# Editing a nanobody against TerB

The target was tellurite resistance protein TerB from Maribacter.

Target sequence: MENSKDSLNHHLGILFYAVAMADKKVHEKEHEMLKKKLSEALTQQGENPEDLTRNDALTIEGVFTRMQKINAESSTCFKQFCDYFDKNPSRFTPRLRKWVWNIAQAIASSSAQKNKSELILLGKLRLLFETQSHPESDNG

Starting nanobody, numbered sequentially along the chain: DVQLQESGGGLVQAGGSLRLSCAASGSISSFDMLGWWRQAPGKEREFVARIMSTGSIVLADSVKGRFTISIDSAENTLALQMNRLKPEDTAVYYCFAEGDGIYWGQGTQVTVSS

The predicted pose of the binder on its target:
Amino acid sequence: MENSKDSLNHHLGILFYAVAMADKKVHEKEHEMLKKKLSEALTQQGENPEDLTRNDALTIEGVFTRMQKINAESSTCFKQFCDYFDKNPSRFTPRLRKWVWNIAQAIASSSAQKNKSELILLGKLRLLFETQSHPESDNG
Amino acid sequence: DVQLQESGGGLVQAGGSLRLSCAASGSISSFDMLGWWRQAPGKEREFVARIMSTGSIVLADSVKGRFTISIDSAENTLALQMNRLKPEDTAVYYCFAEGDGIYWGQGTQVTVSS
Repeated sequence: MENSKDSLNHHLGILFYAVAMADKKVHEKEHEMLKKKLSEALTQQGENPEDLTRNDALTIEGVFTRMQKINAESSTCFKQFCDYFDKNPSRFTPRLRKWVWNIAQAIASSSAQKNKSELILLGKLRLLFETQSHPESDNG
Repeated sequence: DVQLQESGGGLVQAGGSLRLSCAASGSISSFDMLGWWRQAPGKEREFVARIMSTGSIVLADSVKGRFTISIDSAENTLALQMNRLKPEDTAVYYCFAEGDGIYWGQGTQVTVSS
């Protein structure tokens, strides 16, 4: 099980790419929205739940770009994120889940309004996060 | 379009047991995640349990140790075994499944009398 900051950043990049690629095309505004949200965290103009560094942001964006270059399938990338989340539920604190959700939603909102594939994927992400409420409380 | 139908609800005394089933119109093994939510009168929906296609199971803290979730591939059903029921478990129980989309059942009433 991989708990490193690099592993988290890698899978965040995969997730954000999966959202942008949900309708089988990444639009420039979706990539720009990711960059904007990462910049807001680095410059304290928004939440930064993991004390994100410039290197963390570069990793996330770099993974996004790499998935785009190889034209990776959205569903495959999303399933990879889900597998990571399932194996590392305590890594995803409520603050991190909210921050991740807000970025995913912002990316989806920057595309065409009629993109049902992005809305379905957001719904799946929301359910994934909600089916893990208080995962450590029973043993703590 | 996938259809989910719950069954097995009813009235039971506190401390009793019930087994809920959820039948799917398509192959239940084709879903990435299946599970149960519940809604008590006047309250928001509450997560109960889910099982992933990998076999990974999560239960809400309020039901851990009392409820068991399983898939019966031969009968093409999702099940929720509910033991040591409490009045607080009274709710409409909804099955859900996730694959190409997100699908919900119509719900089945569970009433636990004190």

All structures here were predicted, and the binding outcomes were computed from them rather than measured.

## Round 1: S53H

S53H, in the nanobody's CDR2 loop, made no appreciable difference in silico. S53 had no steady target contact, and histidine only grazed the target's K79, apparently adding little. Serine stayed.

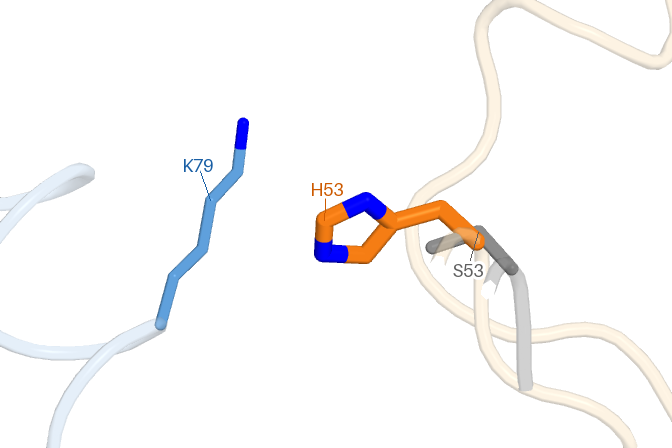
S53H beside target K79, with the old side chain in gray, the new one in orange and the target in blue. Each close-up shows one of several predicted models, with close polar atoms joined by dashes; only those that persist from model to model count as bonds in the text.

## Round 2: S53D/D100E

S53D/D100E outperformed the starting nanobody in silico and became the best design so far. Unlike serine, D53 formed a salt bridge with the target's K79, although it also sat near the target's negatively charged D83. In CDR3, D100 had only brushed target I120 and K124, whereas E100 made a backbone hydrogen bond to K124. Either new contact could have helped, and this round could not separate them.

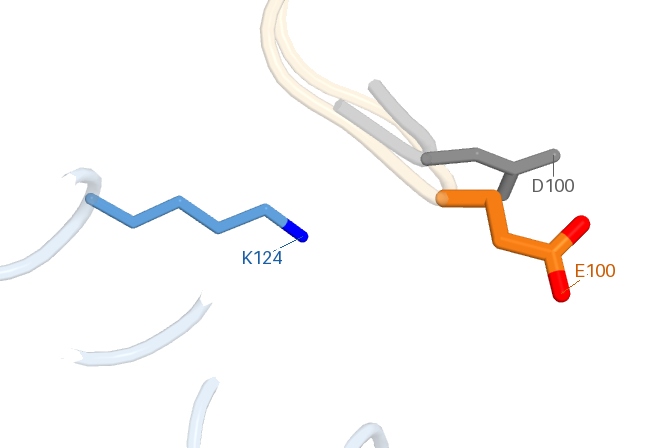
D100E with target K124.

## Round 3: G101A/I102Q

The CDR3 pair G101A/I102Q brought a large predicted loss and was dropped. G101 had lightly touched target I120 and K124, while I102 had rested against G123, K124 and L127 on a target helix. The variant could not be placed confidently. Polar glutamine may have suited that largely nonpolar patch poorly, but losing glycine's flexibility could also have mattered.

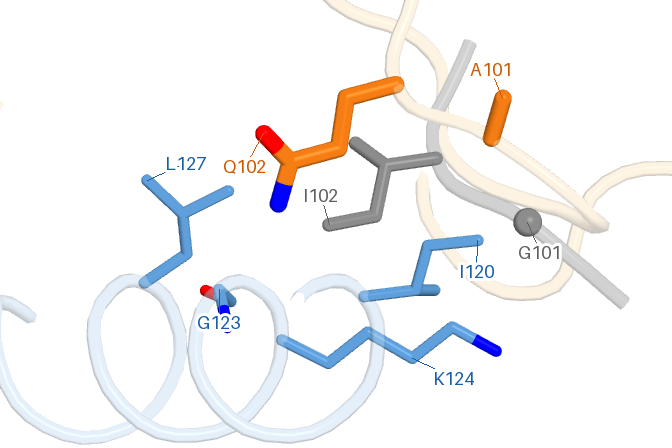
G101A/I102Q with target I120, G123, K124 and L127.

## Round 4: M52R

With M52R in CDR2, predicted binding was about the same, so methionine stayed. M52 had lain against target C82 and D86. Arginine kept the C82 contact and formed salt bridges with target D83 and D86, but brought its positive charge close to K79.

Elsewhere, the nanobody's V58 met target Q132, its D53 moved clear of D83, and its D32 lost contact with K79. These gains and costs may have cancelled.

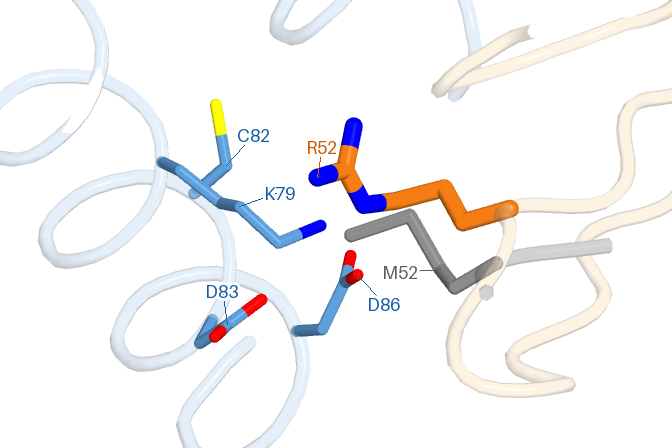
M52R with target K79, C82, D83 and D86.

## Round 5: R50Q

R50Q, also in CDR2, was expected to give a much weaker binder and was set aside. R50 had formed a salt bridge with the target's D86, which neutral glutamine could not replace. No reliable binding arrangement emerged, suggesting that this charge pair helped anchor the nanobody.

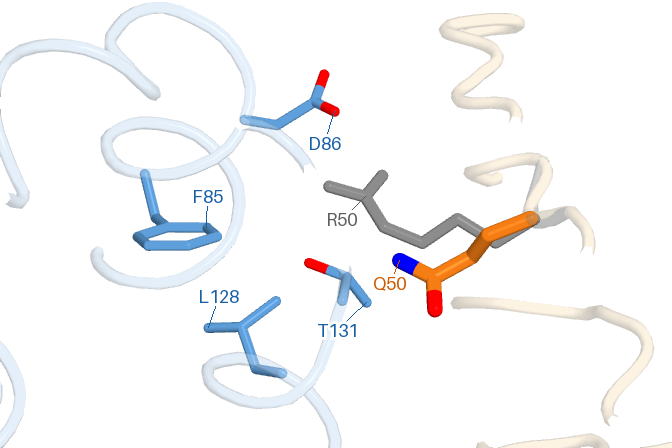
R50Q laid onto the earlier pose, with target F85, D86, L128 and T131.

## Round 6: D32K/I102N

D32K/I102N underperformed badly in silico, and neither edit was kept. D32, in CDR1, had touched target K79, and I102 had covered target G123, K124 and L127. The variant's placement was uncertain. Lysine might have been repelled by K79, and asparagine might have spoiled the hydrophobic contact, but neither effect was isolated.

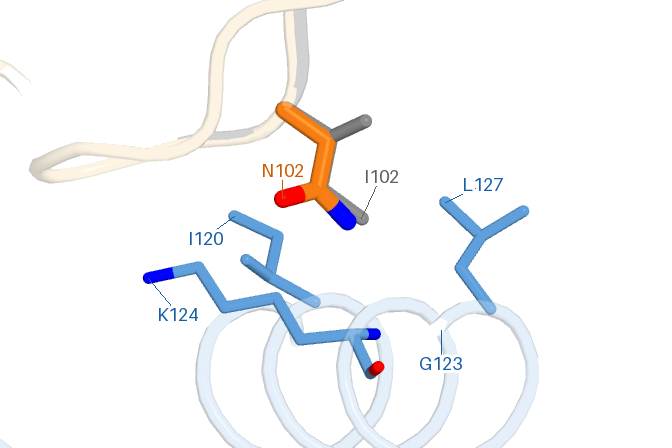
I102N laid onto the earlier pose, with target I120, G123, K124 and L127.

## Round 7: I102P

On its own, I102P caused a large predicted loss and was discarded. Isoleucine's fit against target G123, K124 and L127 gave way to a complex that could not be modelled with confidence. Proline is nonpolar, but it reaches less far and constrains the backbone. Every variant lacking I102 had fared poorly, consistent with a need for a substantial hydrophobic side chain there.

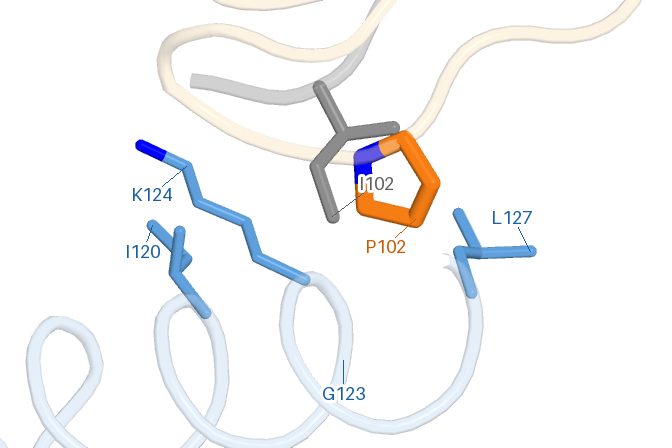
I102P with target I120, G123, K124 and L127.

## Round 8: E98D

The CDR3 edit E98D was expected to bind far more weakly and was not retained. Like glutamate, aspartate lay against target K124, and it even added a salt bridge to it. However, the nanobody's E100 lost its backbone hydrogen bond to that lysine. Holding the charge closer to the backbone may have disturbed the loop, though the contacts hardly explained so large a loss.

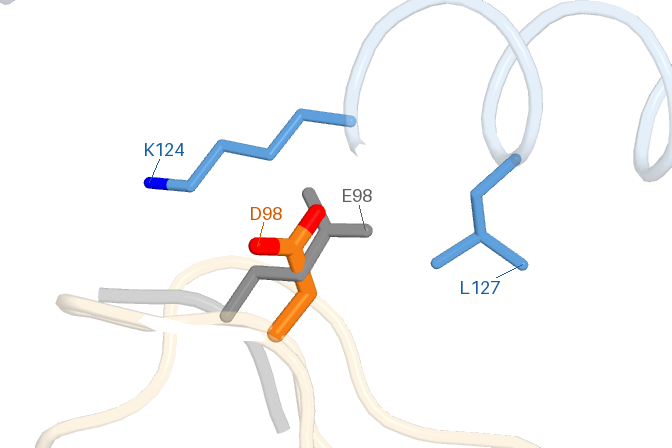
E98D with target K124 and L127.

## Round 9: R50H

A large predicted loss followed R50H, so arginine stayed. The design with the R50 salt bridge to target D86 had a defined pose, while this variant had no dependable one. Histidine, like glutamine, is shorter than arginine and usually neutral, so both results pointed to a need for reach and positive charge.

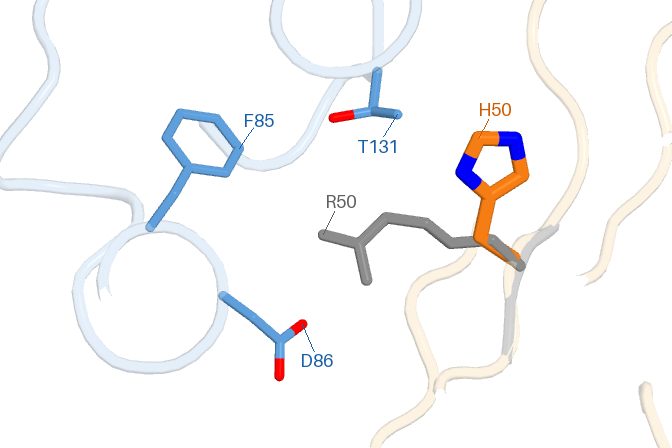
R50H laid onto the earlier pose, with target F85, D86 and T131.

## Round 10: D53N

D53N underperformed the best design so far in silico and was dropped. Asparagine, similar in size but uncharged, gave up the salt bridge to target K79 and found no steady contact. The nanobody's D32 bridged to K79 instead, apparently without making up the difference. This suggested that D53's charge was useful despite the nearby target D83.

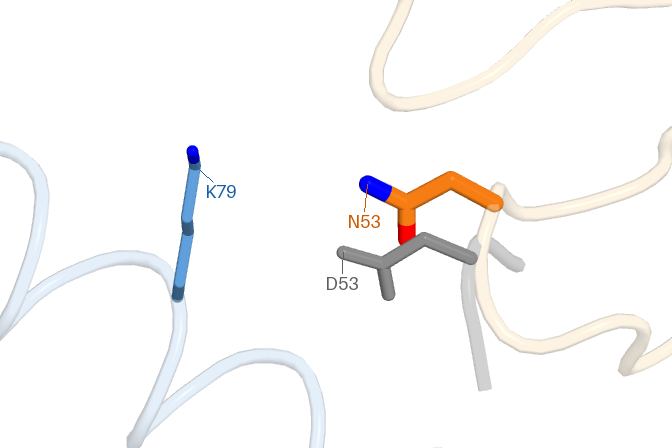
D53N with target K79.

## Round 11: E98A

E98A produced a predicted gain and joined S53D/D100E in the best design so far. Alanine still touched target K124, but the pose shifted. The nanobody's D32 gained a salt bridge to K124, and its F96 settled against target L127. Meanwhile, M52 lost contact with target D86, D53 moved away from target D83, and E100 lost its backbone hydrogen bond to K124.

A small, neutral side chain at position 98 may have allowed a fit that neither acid did. E98D had lost the same hydrogen bond, so that bond alone was unlikely to explain round 8.

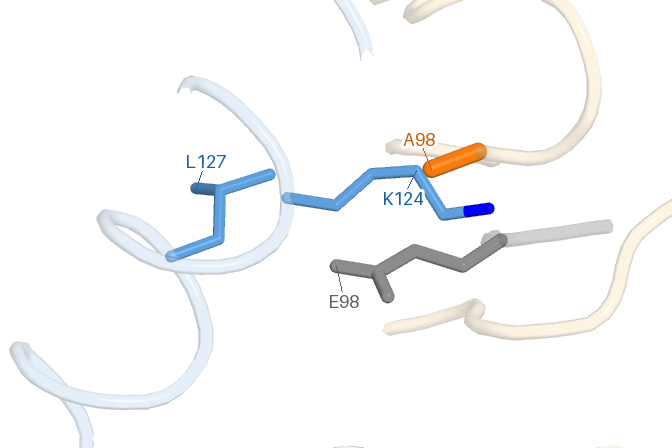
E98A with target K124 and L127.

## Round 12: E100D

The reversion E100D left predicted binding essentially unchanged, and E100 stayed. Both residues merely skimmed target I120, so side-chain length here seemed unimportant in the shifted pose.

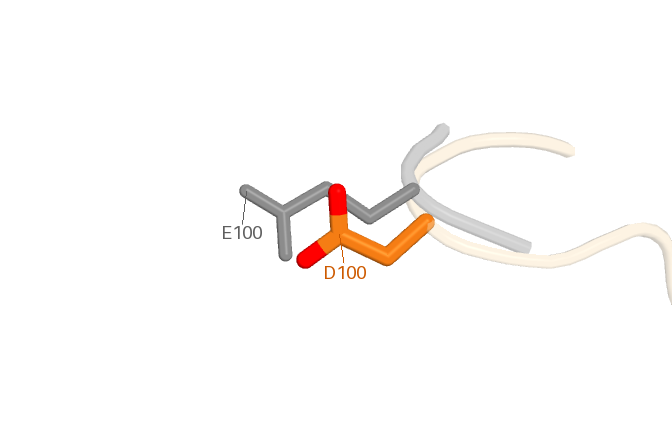
E100D, with no target residue close enough to be drawn.

## Round 13: M52R

M52R, now made alongside A98, outperformed the best design so far in silico and was kept. Methionine had touched only target C82. Arginine preserved that contact and added salt bridges to target D83 and D86. The nanobody's R50 also met target L128 and hydrogen-bonded to its backbone, and S56 nestled against D86, although D32 lost contact with target K79.

Unlike in round 4, R52 had no close encounter with K79's positive charge. The pose shift from E98A may therefore have let the same edit pay off.

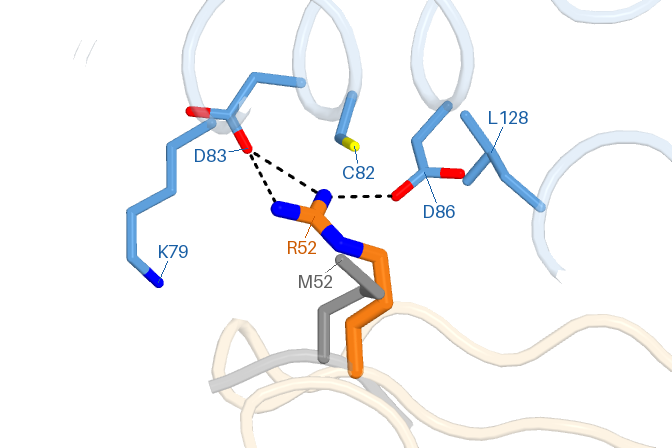
M52R with target K79, C82, D83, D86 and L128.

## Round 14: D32E/E100D

D32E/E100D came out about level in silico and was not carried forward. E32 preserved D32's salt bridge to target K124, and position 100 still only grazed target I120. Either acid appeared adequate at both sites.

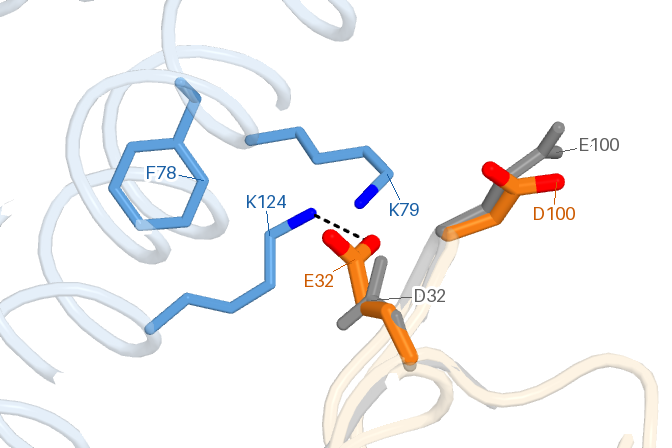
D32E/E100D with target F78, K79 and K124.

## Round 15: R52K

R52K was expected to be a far weaker binder, so arginine remained. Lysine kept a salt bridge to target D86 but lost the contacts with C82 and D83. The nanobody's M33 and R50 also lost their hold on target L128. Positive charge alone seemed insufficient, probably because arginine's broad, forked tip could span two aspartates where lysine's single amino group did not.

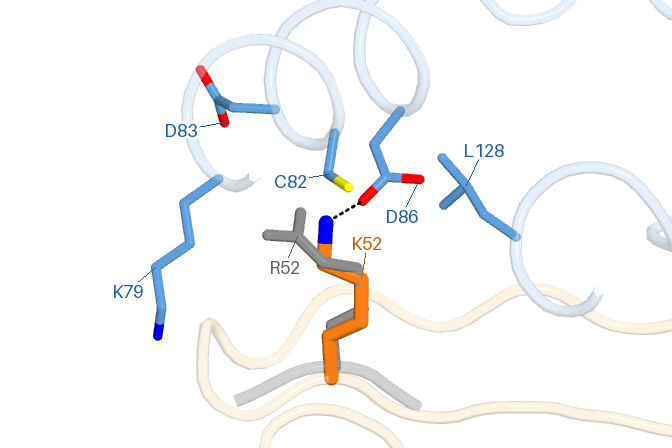
R52K with target K79, C82, D83, D86 and L128.

## The final design and what TerB wants

The best design overall came from round 13. It carried M52R/S53D/E98A/D100E, had a confidently modelled interface and far outperformed the start in silico.

Final sequence: DVQLQESGGGLVQAGGSLRLSCAASGSISSFDMLGWWRQAPGKEREFVARIRDTGSIVLADSVKGRFTISIDSAENTLALQMNRLKPEDTAVYYCFAAGEGIYWGQGTQVTVSS

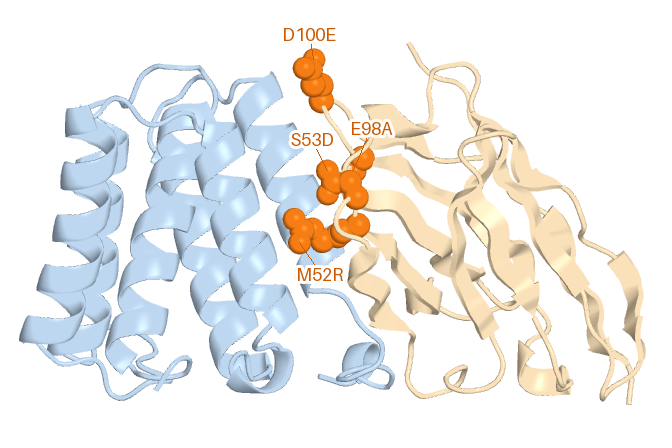
The final complex, with TerB in pale blue, the nanobody in pale orange and side chains that differ from the start as orange spheres.

Along TerB's helical stretch from K79 to D86, the predictions favored matched charges. The nanobody's R50 paired with D86, R52 with both D83 and D86, and D53 with K79, while S56 added a hydrogen bond to D86.

Along the target's I120 to L128, they favored hydrophobic cover from the nanobody's M33, F96, I102 and W104. Target K124 was best served by an acid at nanobody position 32, a small alanine at 98 and a backbone hydrogen bond from G99. The framework aromatics W37 and F47 covered the adjoining target loop at E130 and T131, and nanobody position 100 accepted either acid.

The predictions argued against neutralizing R50 or D53, putting lysine at 52 or aspartate at 98, and replacing I102 with proline or, less certainly, a polar residue. They also favored retrying a neutral edit after a change of pose.